Substitutions in a nanobody modelled against an Acinetobacter protein

The target is a substrate-binding domain-containing protein from Acinetobacter, with the sequence: LCNKALFLFHKIVKVEILPVTALYNNQPKYSFNELFPLLSYSKQAYLRKCVDDIIENQLNYRILYETDNASDLKELVLQGLGIAWLPKLLVEKEIAENKLKIVEPINFHTYQDVYIIRRKIVLSKRINYIWDFLTSQEFK

The starting nanobody, numbered sequentially along its chain, is: QVQLVESGGGLVQPRGSLRLSCAASGFISSFNFMSWYRQAPGKEREMVSTIKLDTGRTNYSDSVKGRFTISRDNAKNTVYLHMNSLKPEDTAVYYCNATNRDDNPWGQGTQVTVSS

Predicted complex (target, then binder):
Amino acid sequence: LCNKALFLFHKIVKVEILPVTALYNNQPKYSFNELFPLLSYSKQAYLRKCVDDIIENQLNYRILYETDNASDLKELVLQGLGIAWLPKLLVEKEIAENKLKIVEPINFHTYQDVYIIRRKIVLSKRINYIWDFLTSQEFK
Amino acid sequence: QVQLVESGGGLVQPRGSLRLSCAASGFISSFNFMSWYRQAPGKEREMVSTIKLDTGRTNYSDSVKGRFTISRDNAKNTVYLHMNSLKPEDTAVYYCNATNRDDNPWGQGTQVTVSS
Repeated sequence: LCNKALFLFHKIVKVEILPVTALYNNQPKYSFNELFPLLSYSKQAYLRKCVDDIIENQLNYRILYETDNASDLKELVLQGLGIAWLPKLLVEKEIAENKLKIVEPINFHTYQDVYIIRRKIVLSKRINYIWDFLTSQEFK
Repeated sequence: QVQLVESGGGLVQPRGSLRLSCAASGFISSFNFMSWYRQAPGKEREMVSTIKLDTGRTNYSDSVKGRFTISRDNAKNTVYLHMNSLKPEDTAVYYCNATNRDDNPWGQGTQVTVSS
């Protein structure tokens, strides 16, 4: 996407992408043991590729819904319509409140790396301070 | 339980237009999403379009984007699918669906046939 010789790249966080479903009678409504409805990202979305790489030819699913909007997938999964892969930060409250459950086994989690990028040119003291701060942090 | 009844299907020529209607027996505002799906012979049911009823935000599958439009009329408790530039590949049974936390009703479907 950009010429690496002209830029500095620093990975700041891995965003965990979790398979979640709603509960029914205090149990996950859907599981990987059977054909499940998948609430999916659109074919062009980066997260669609991340998920397909771990579930194609591994799981039996039917795509019920496709969108680029992760918030819509969250609303649909809360309504009990299927399993969705969603960023942990988007759903951690609902998991803690037992509105959503992570679908087992855990080896169907995936990750998205997040980078910050800057040019290699000399920058202002404020920009250098912000860069140094962000690159010194461990983010969840 | 809210019932959904589709209408407006039929036989149409390529590049033609058709409007499908989905009439609900109750208030559509009680749902979070209303959607159109379709199923062609020998294929799995696939999403065509959806509308988020609190915001009016619409979503379309790539195969229909730019050709189909979903809309609603809350006073008539009806959702529409306006289909333009129809292709033989659009031949399918079209189903209306609505969902909220408590309910996920489906209609019985309406046949759309685009002659080749």

All structures and changes in binding described here are computational predictions, and none has been checked by measurement.

The first mutant, T99S in CDR3, is predicted to strengthen binding and becomes the baseline. Serine keeps the hydrogen bond to target Q79 but gives up threonine's contact with target L81, while binder T50 gains a hydrogen bond to target Y65. The methyl group thus appears dispensable, and its removal may let the binder settle more favorably.

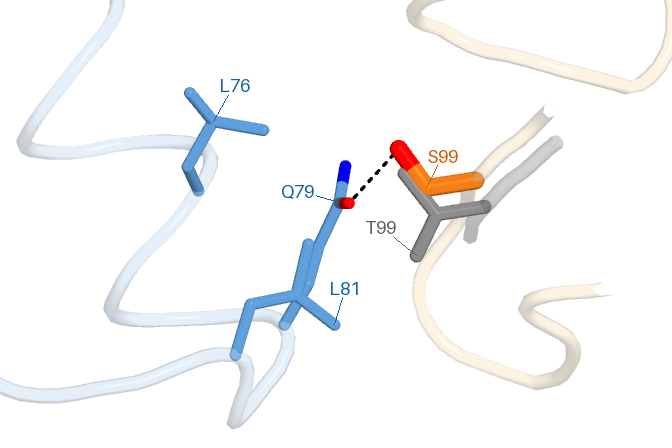
T99S beside target L76, Q79 and L81, with the old side chain gray, the new one orange and target residues blue. These views use one predicted model apiece and draw its polar contacts as dashes; the text counts only contacts that most of the models share.

N59S in CDR2 has a strongly negative predicted effect. The asparagine donates a hydrogen bond to the backbone of target E66 and rests against T67, whereas the mutant cannot be placed reliably on the target. Serine may be too short to maintain these contacts in this binding orientation.

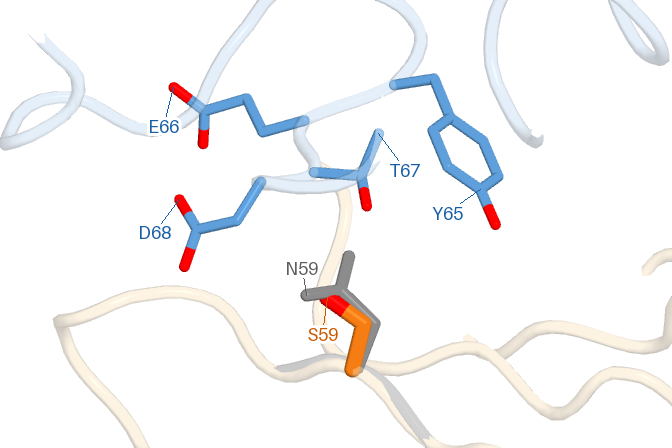
N59S laid onto the baseline pose, near target Y65, E66, T67 and D68.

Combining N32Y and F33W in CDR1 with R101I in CDR3 is predicted to diminish binding greatly, and no dependable complex emerges. In the baseline, N32 hydrogen-bonds to target Q79, F33 lies against target D72, E75 and L76, and R101 only grazes L78 and Q79. Two enlarged side chains could crowd this helical surface, although the substitutions cannot be judged separately.

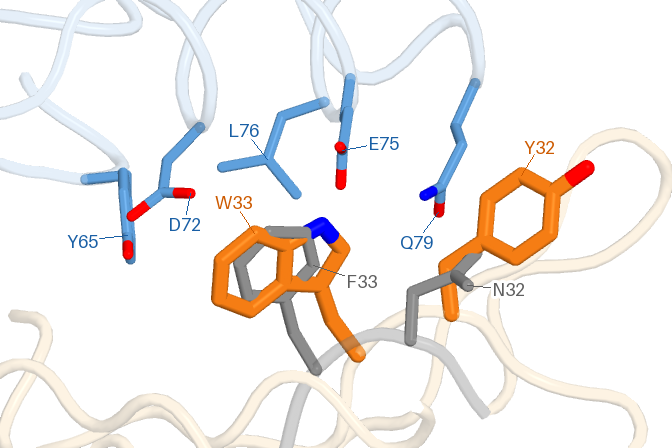
F33W and N32Y with target Y65, D72, E75, L76 and Q79.

R57I in CDR2 is far inferior by the score. Arginine forms a salt bridge with target D72, which a short, uncharged isoleucine cannot reproduce. That this single substitution leaves the binding mode uncertain suggests the charge pair is an important anchor.

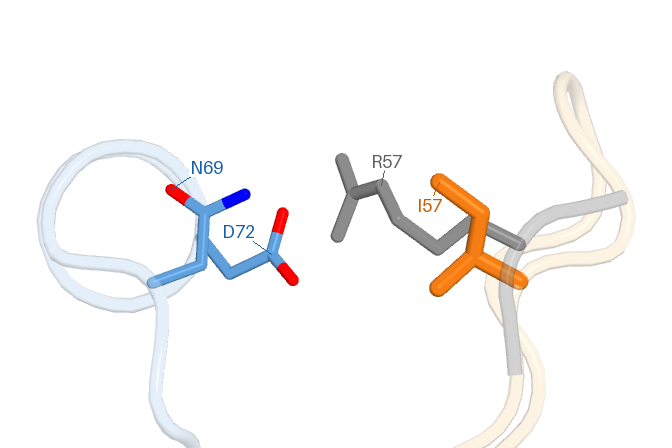
R57I next to target N69 and D72.

For N100D in CDR3, the predicted effect is strongly negative, with no well-defined complex. N100 makes only marginal contact with target Q79, so the contacts do not explain a loss this large. Added negative charge may be unwelcome near a helix that already carries D72 and E75.

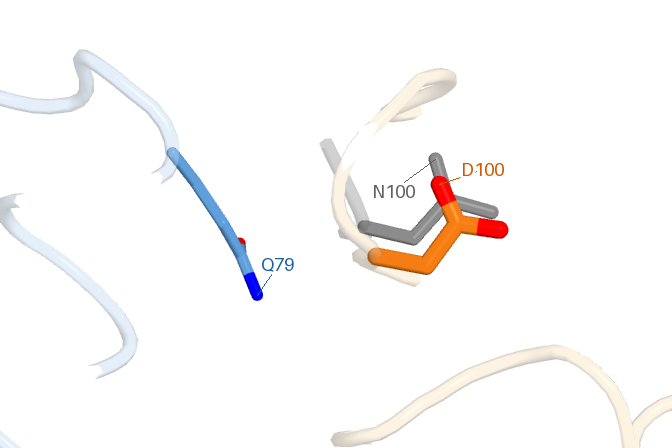
N100D alongside target Q79.

The mutant carrying R57G, N100S and N104Y is predicted to weaken binding sharply and has no reliable placement. Glycine removes the salt bridge to target D72, while the two CDR3 substitutions replace a residue that brushes target Q79 (N100) and one that leans on target L81 (N104). The result agrees with R57I, but the CDR3 changes may also contribute.

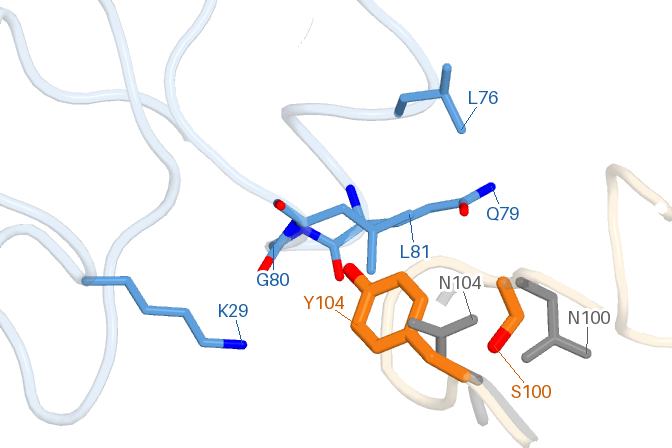
N104Y and N100S laid onto the baseline pose, with target K29, L76, Q79, G80 and L81.

N32S in CDR1 is predicted to boost binding, and the baseline now carries both N32S and T99S. Serine preserves the hydrogen bond to target Q79, and framework residue E44 comes into contact with target R62. A compact hydroxyl group seems sufficient at position 32 and may permit a better fit elsewhere.

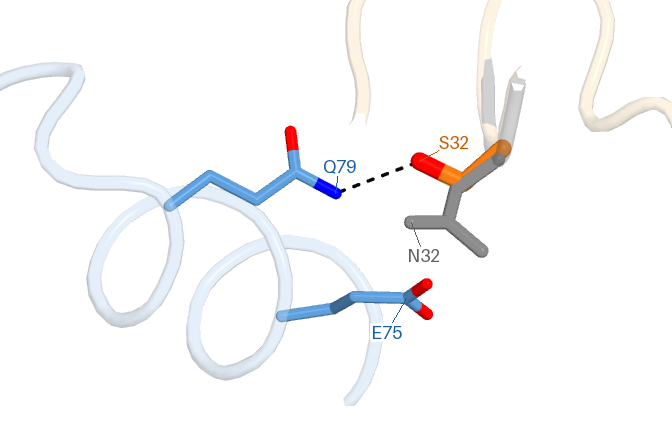
N32S facing target E75 and Q79.

S30D, S32N and D102Y together are inferior to this baseline by the score. The restored asparagine hydrogen-bonds to both E75 and Q79 of the target, and positions 30 and 102 make no consistent contact before or after. However, binder E44 leaves target R62, and binder T50 loses its hydrogen bond to target Y65. An extra local bond evidently need not improve the whole interface.

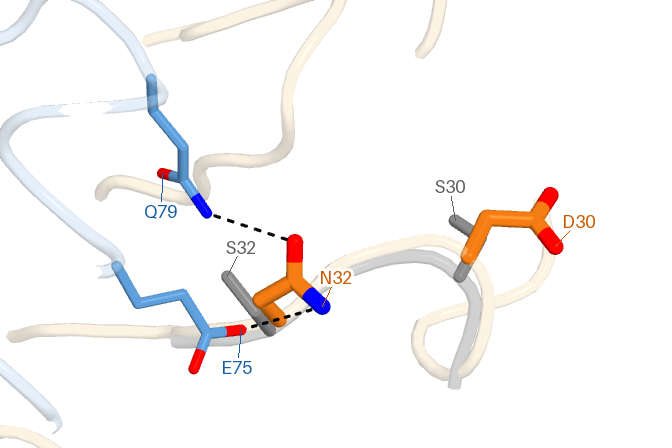
S32N and S30D with target E75 and Q79.

N59S, now made in the presence of S32, is predicted to weaken binding. The complex can be modelled this time, but serine only skims target E66 and T67, losing the asparagine's bond to the E66 backbone. The bond from binder T50 to target Y65 also disappears, although S32 gains one to target E75. With its present neighbors, serine appears to lack the necessary reach.

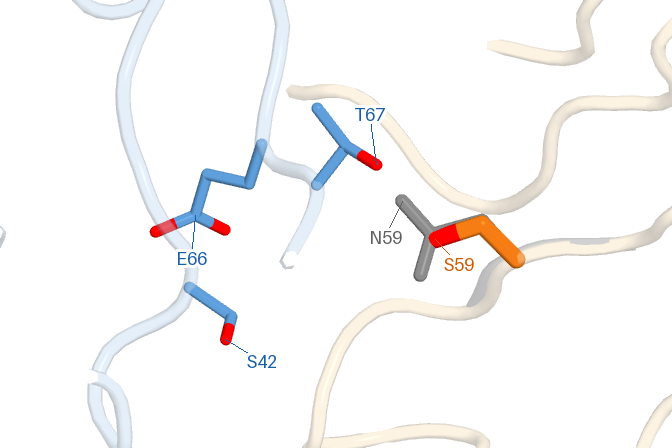
N59S near target S42, E66 and T67.

The predicted effect of S35G, T50M and S99F together is strongly negative. Glycine in CDR1 drops a faint contact with target Y65, and methionine in CDR2 still touches that tyrosine but loses threonine's hydrogen bond. F99 meets target L76 and L81 at the cost of the bond to Q79. The added hydrophobic contact apparently fails to compensate, though no one substitution can be blamed.

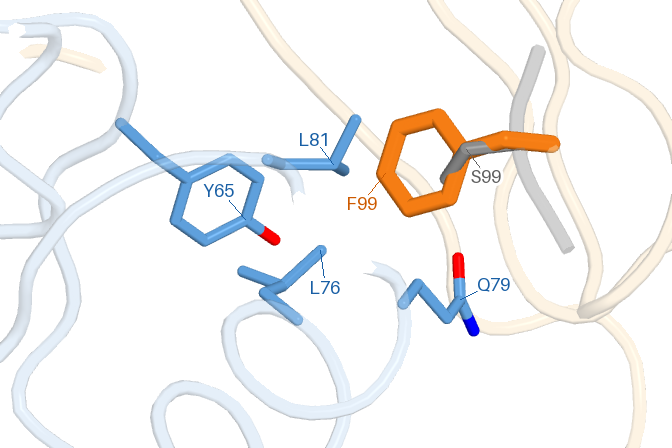
S99F among target Y65, L76, Q79 and L81.

A mutant with K52P and T55S in CDR2 and S99I in CDR3 is far inferior by the score, and its position on the target is unresolved. Proline removes a lysine that contacts target D72 and forms a salt bridge with E75, and it may also distort the loop. Isoleucine cannot replace the hydrogen bond from S99 to target Q79, while T55 has no persistent contact to lose. Either lost polar interaction could matter.

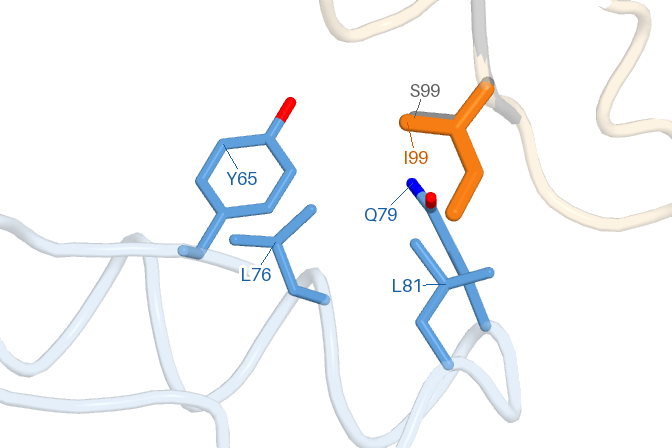
S99I laid onto the baseline pose, with target Y65, L76, Q79 and L81.

S32R, D54S and R101Q are jointly predicted to diminish binding markedly, yielding no trustworthy complex. In the baseline, S32 bonds to target Q79, D54 has no stable partner, and R101 lightly touches target L78 and Q79. Arginine might seem suited to the acidic helix, but it may be too large for position 32, as tyrosine may have been. Neither was tested alone.

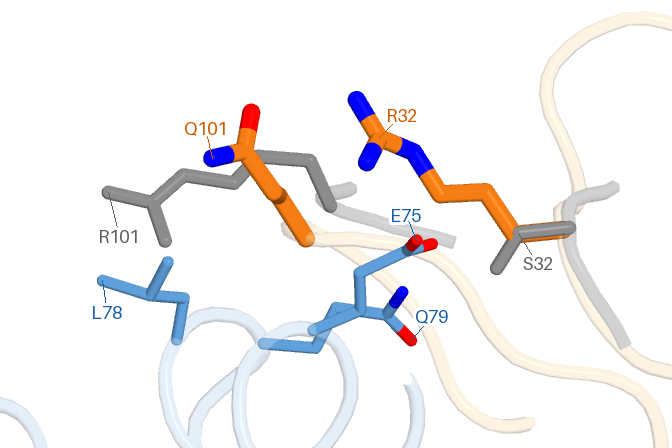
S32R and R101Q with target E75, L78 and Q79.

F33N, T50D and N59Y are predicted to weaken binding severely, and the model finds no convincing arrangement. The mutant removes the ring lying against target D72, E75 and L76, along with the residues that hydrogen-bond to target Y65 (T50) and the E66 backbone (N59). Trading hydrophobic cover for polar groups while bringing a carboxylate toward the acidic helix is a plausible cause.

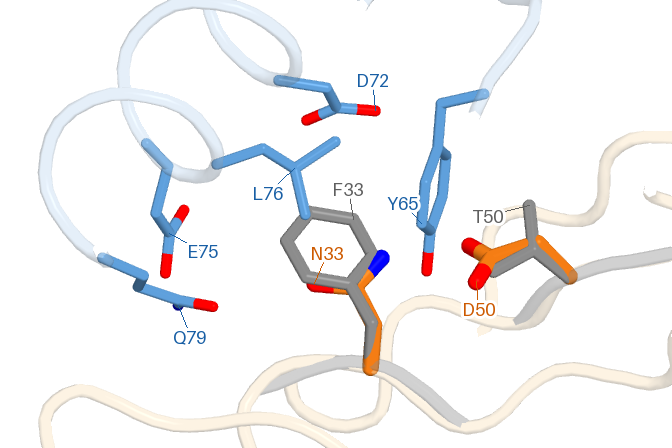
F33N and T50D laid onto the baseline pose, with target Y65, D72, E75, L76 and Q79.

F33I, T50F and N59S are predicted to boost binding greatly, and all three enter the baseline. The binder shifts on the target. F50 keeps contact with target Y65 and takes over the D72, E75 and L76 surface formerly covered by F33, while the smaller I33 sits against target E75 and Q79. S59 exchanges the asparagine's contacts with E66 and T67 for hydrogen bonds to target Y65 and D72, including one from its own backbone to Y65.

In the framework, M47 gains a backbone-to-backbone hydrogen bond with target L64 and a contact with L76, and in CDR2, K52 adds close contact with target E75. The bonds from binder Y37 to the L64 backbone and from S99 to Q79 are lost. Since N59S alone was unfavorable twice, the substitutions probably cooperate, with the relocated ring supporting an orientation in which serine finds new partners.

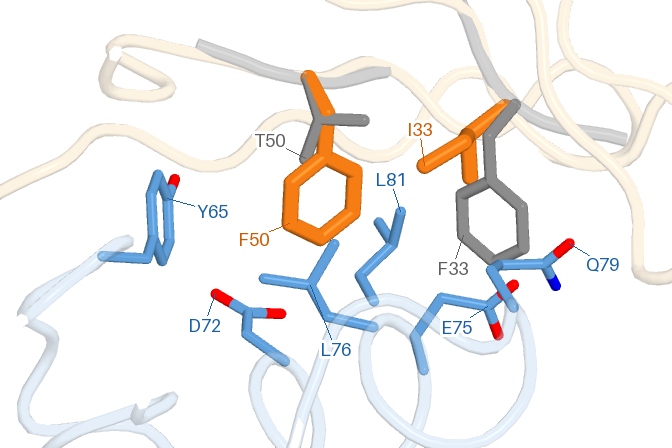
F33I and T50F, with the old binder laid onto the new pose, beside target Y65, D72, E75, L76, Q79 and L81.

Against this baseline, F50R, S59T and R101K have a strongly negative predicted effect and give no credible binding mode. Arginine replaces the ring spanning target Y65, D72, E75 and L76, and threonine adds a methyl group to the serine bonded to Y65 and D72. Lysine replaces R101, which now bonds to the backbone of target L23. Positive charge may be a poor substitute for aromatic packing, though the other substitutions could share responsibility.

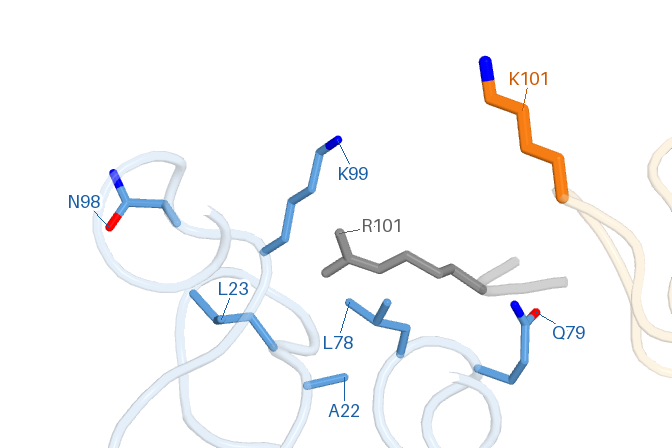
R101K laid onto the baseline pose, near target A22, L23, L78, Q79, N98 and K99.

F50D, R57F and S59P are together far inferior by the score, again without a reliable complex. Aspartate puts negative charge where F50 meets target Y65, D72, E75 and L76, and phenylalanine abolishes the R57 salt bridge. Proline lacks both the hydroxyl and the backbone NH of serine. All three CDR2 positions contact target D72 in the baseline, so the losses probably compound.

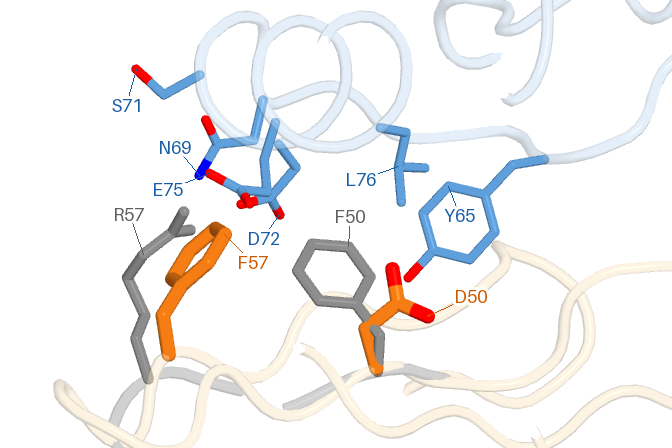
R57F and F50D laid onto the baseline pose, with target Y65, N69, S71, D72, E75 and L76.

The best design carries N32S, F33I, T50F, N59S and T99S, has a confidently modelled interface, and is predicted to bind far more strongly than the start: QVQLVESGGGLVQPRGSLRLSCAASGFISSFSIMSWYRQAPGKEREMVSFIKLDTGRTSYSDSVKGRFTISRDNAKNTVYLHMNSLKPEDTAVYYCNASNRDDNPWGQGTQVTVSS

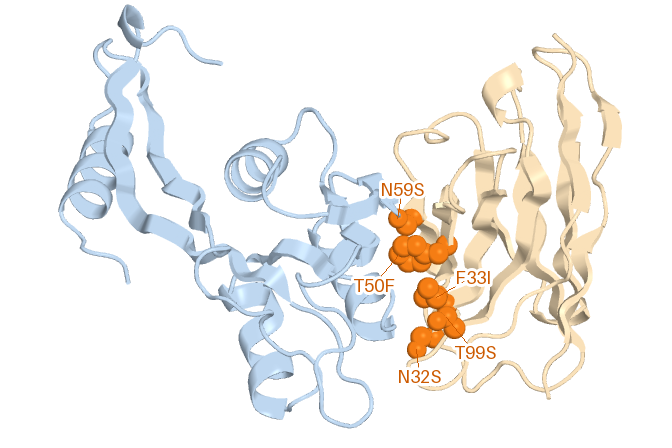
The final complex, with the target pale blue, the binder pale orange and side chains that differ from the start as orange spheres.

The predictions favor a binder that covers target Y65 and L76 with hydrophobic side chains and meets the neighboring acids with positive charge. In the best design, F50 and M47 provide the cover, while R57 and K52 pair with target D72 and E75. Target Q79 is served by a small hydrogen-bonding residue at position 32 and by contact with I33. Serine at 59 is favored only in the company of I33 and F50, and asparagine is preferred without them.

The framework extends the modelled interface. Binder R45, M47, Y60, S61 and D62 use their backbones to hydrogen-bond along target R62 to E66, and binder E44 and K65 form salt bridges with target R62 and D68. The predictions argue against removing R57 or introducing aspartate at 100. More tentatively, because these were tested only in combination, they disfavor bulky residues at 32, large hydrophobic residues at 99, charge at 50 and proline at 52 or 59.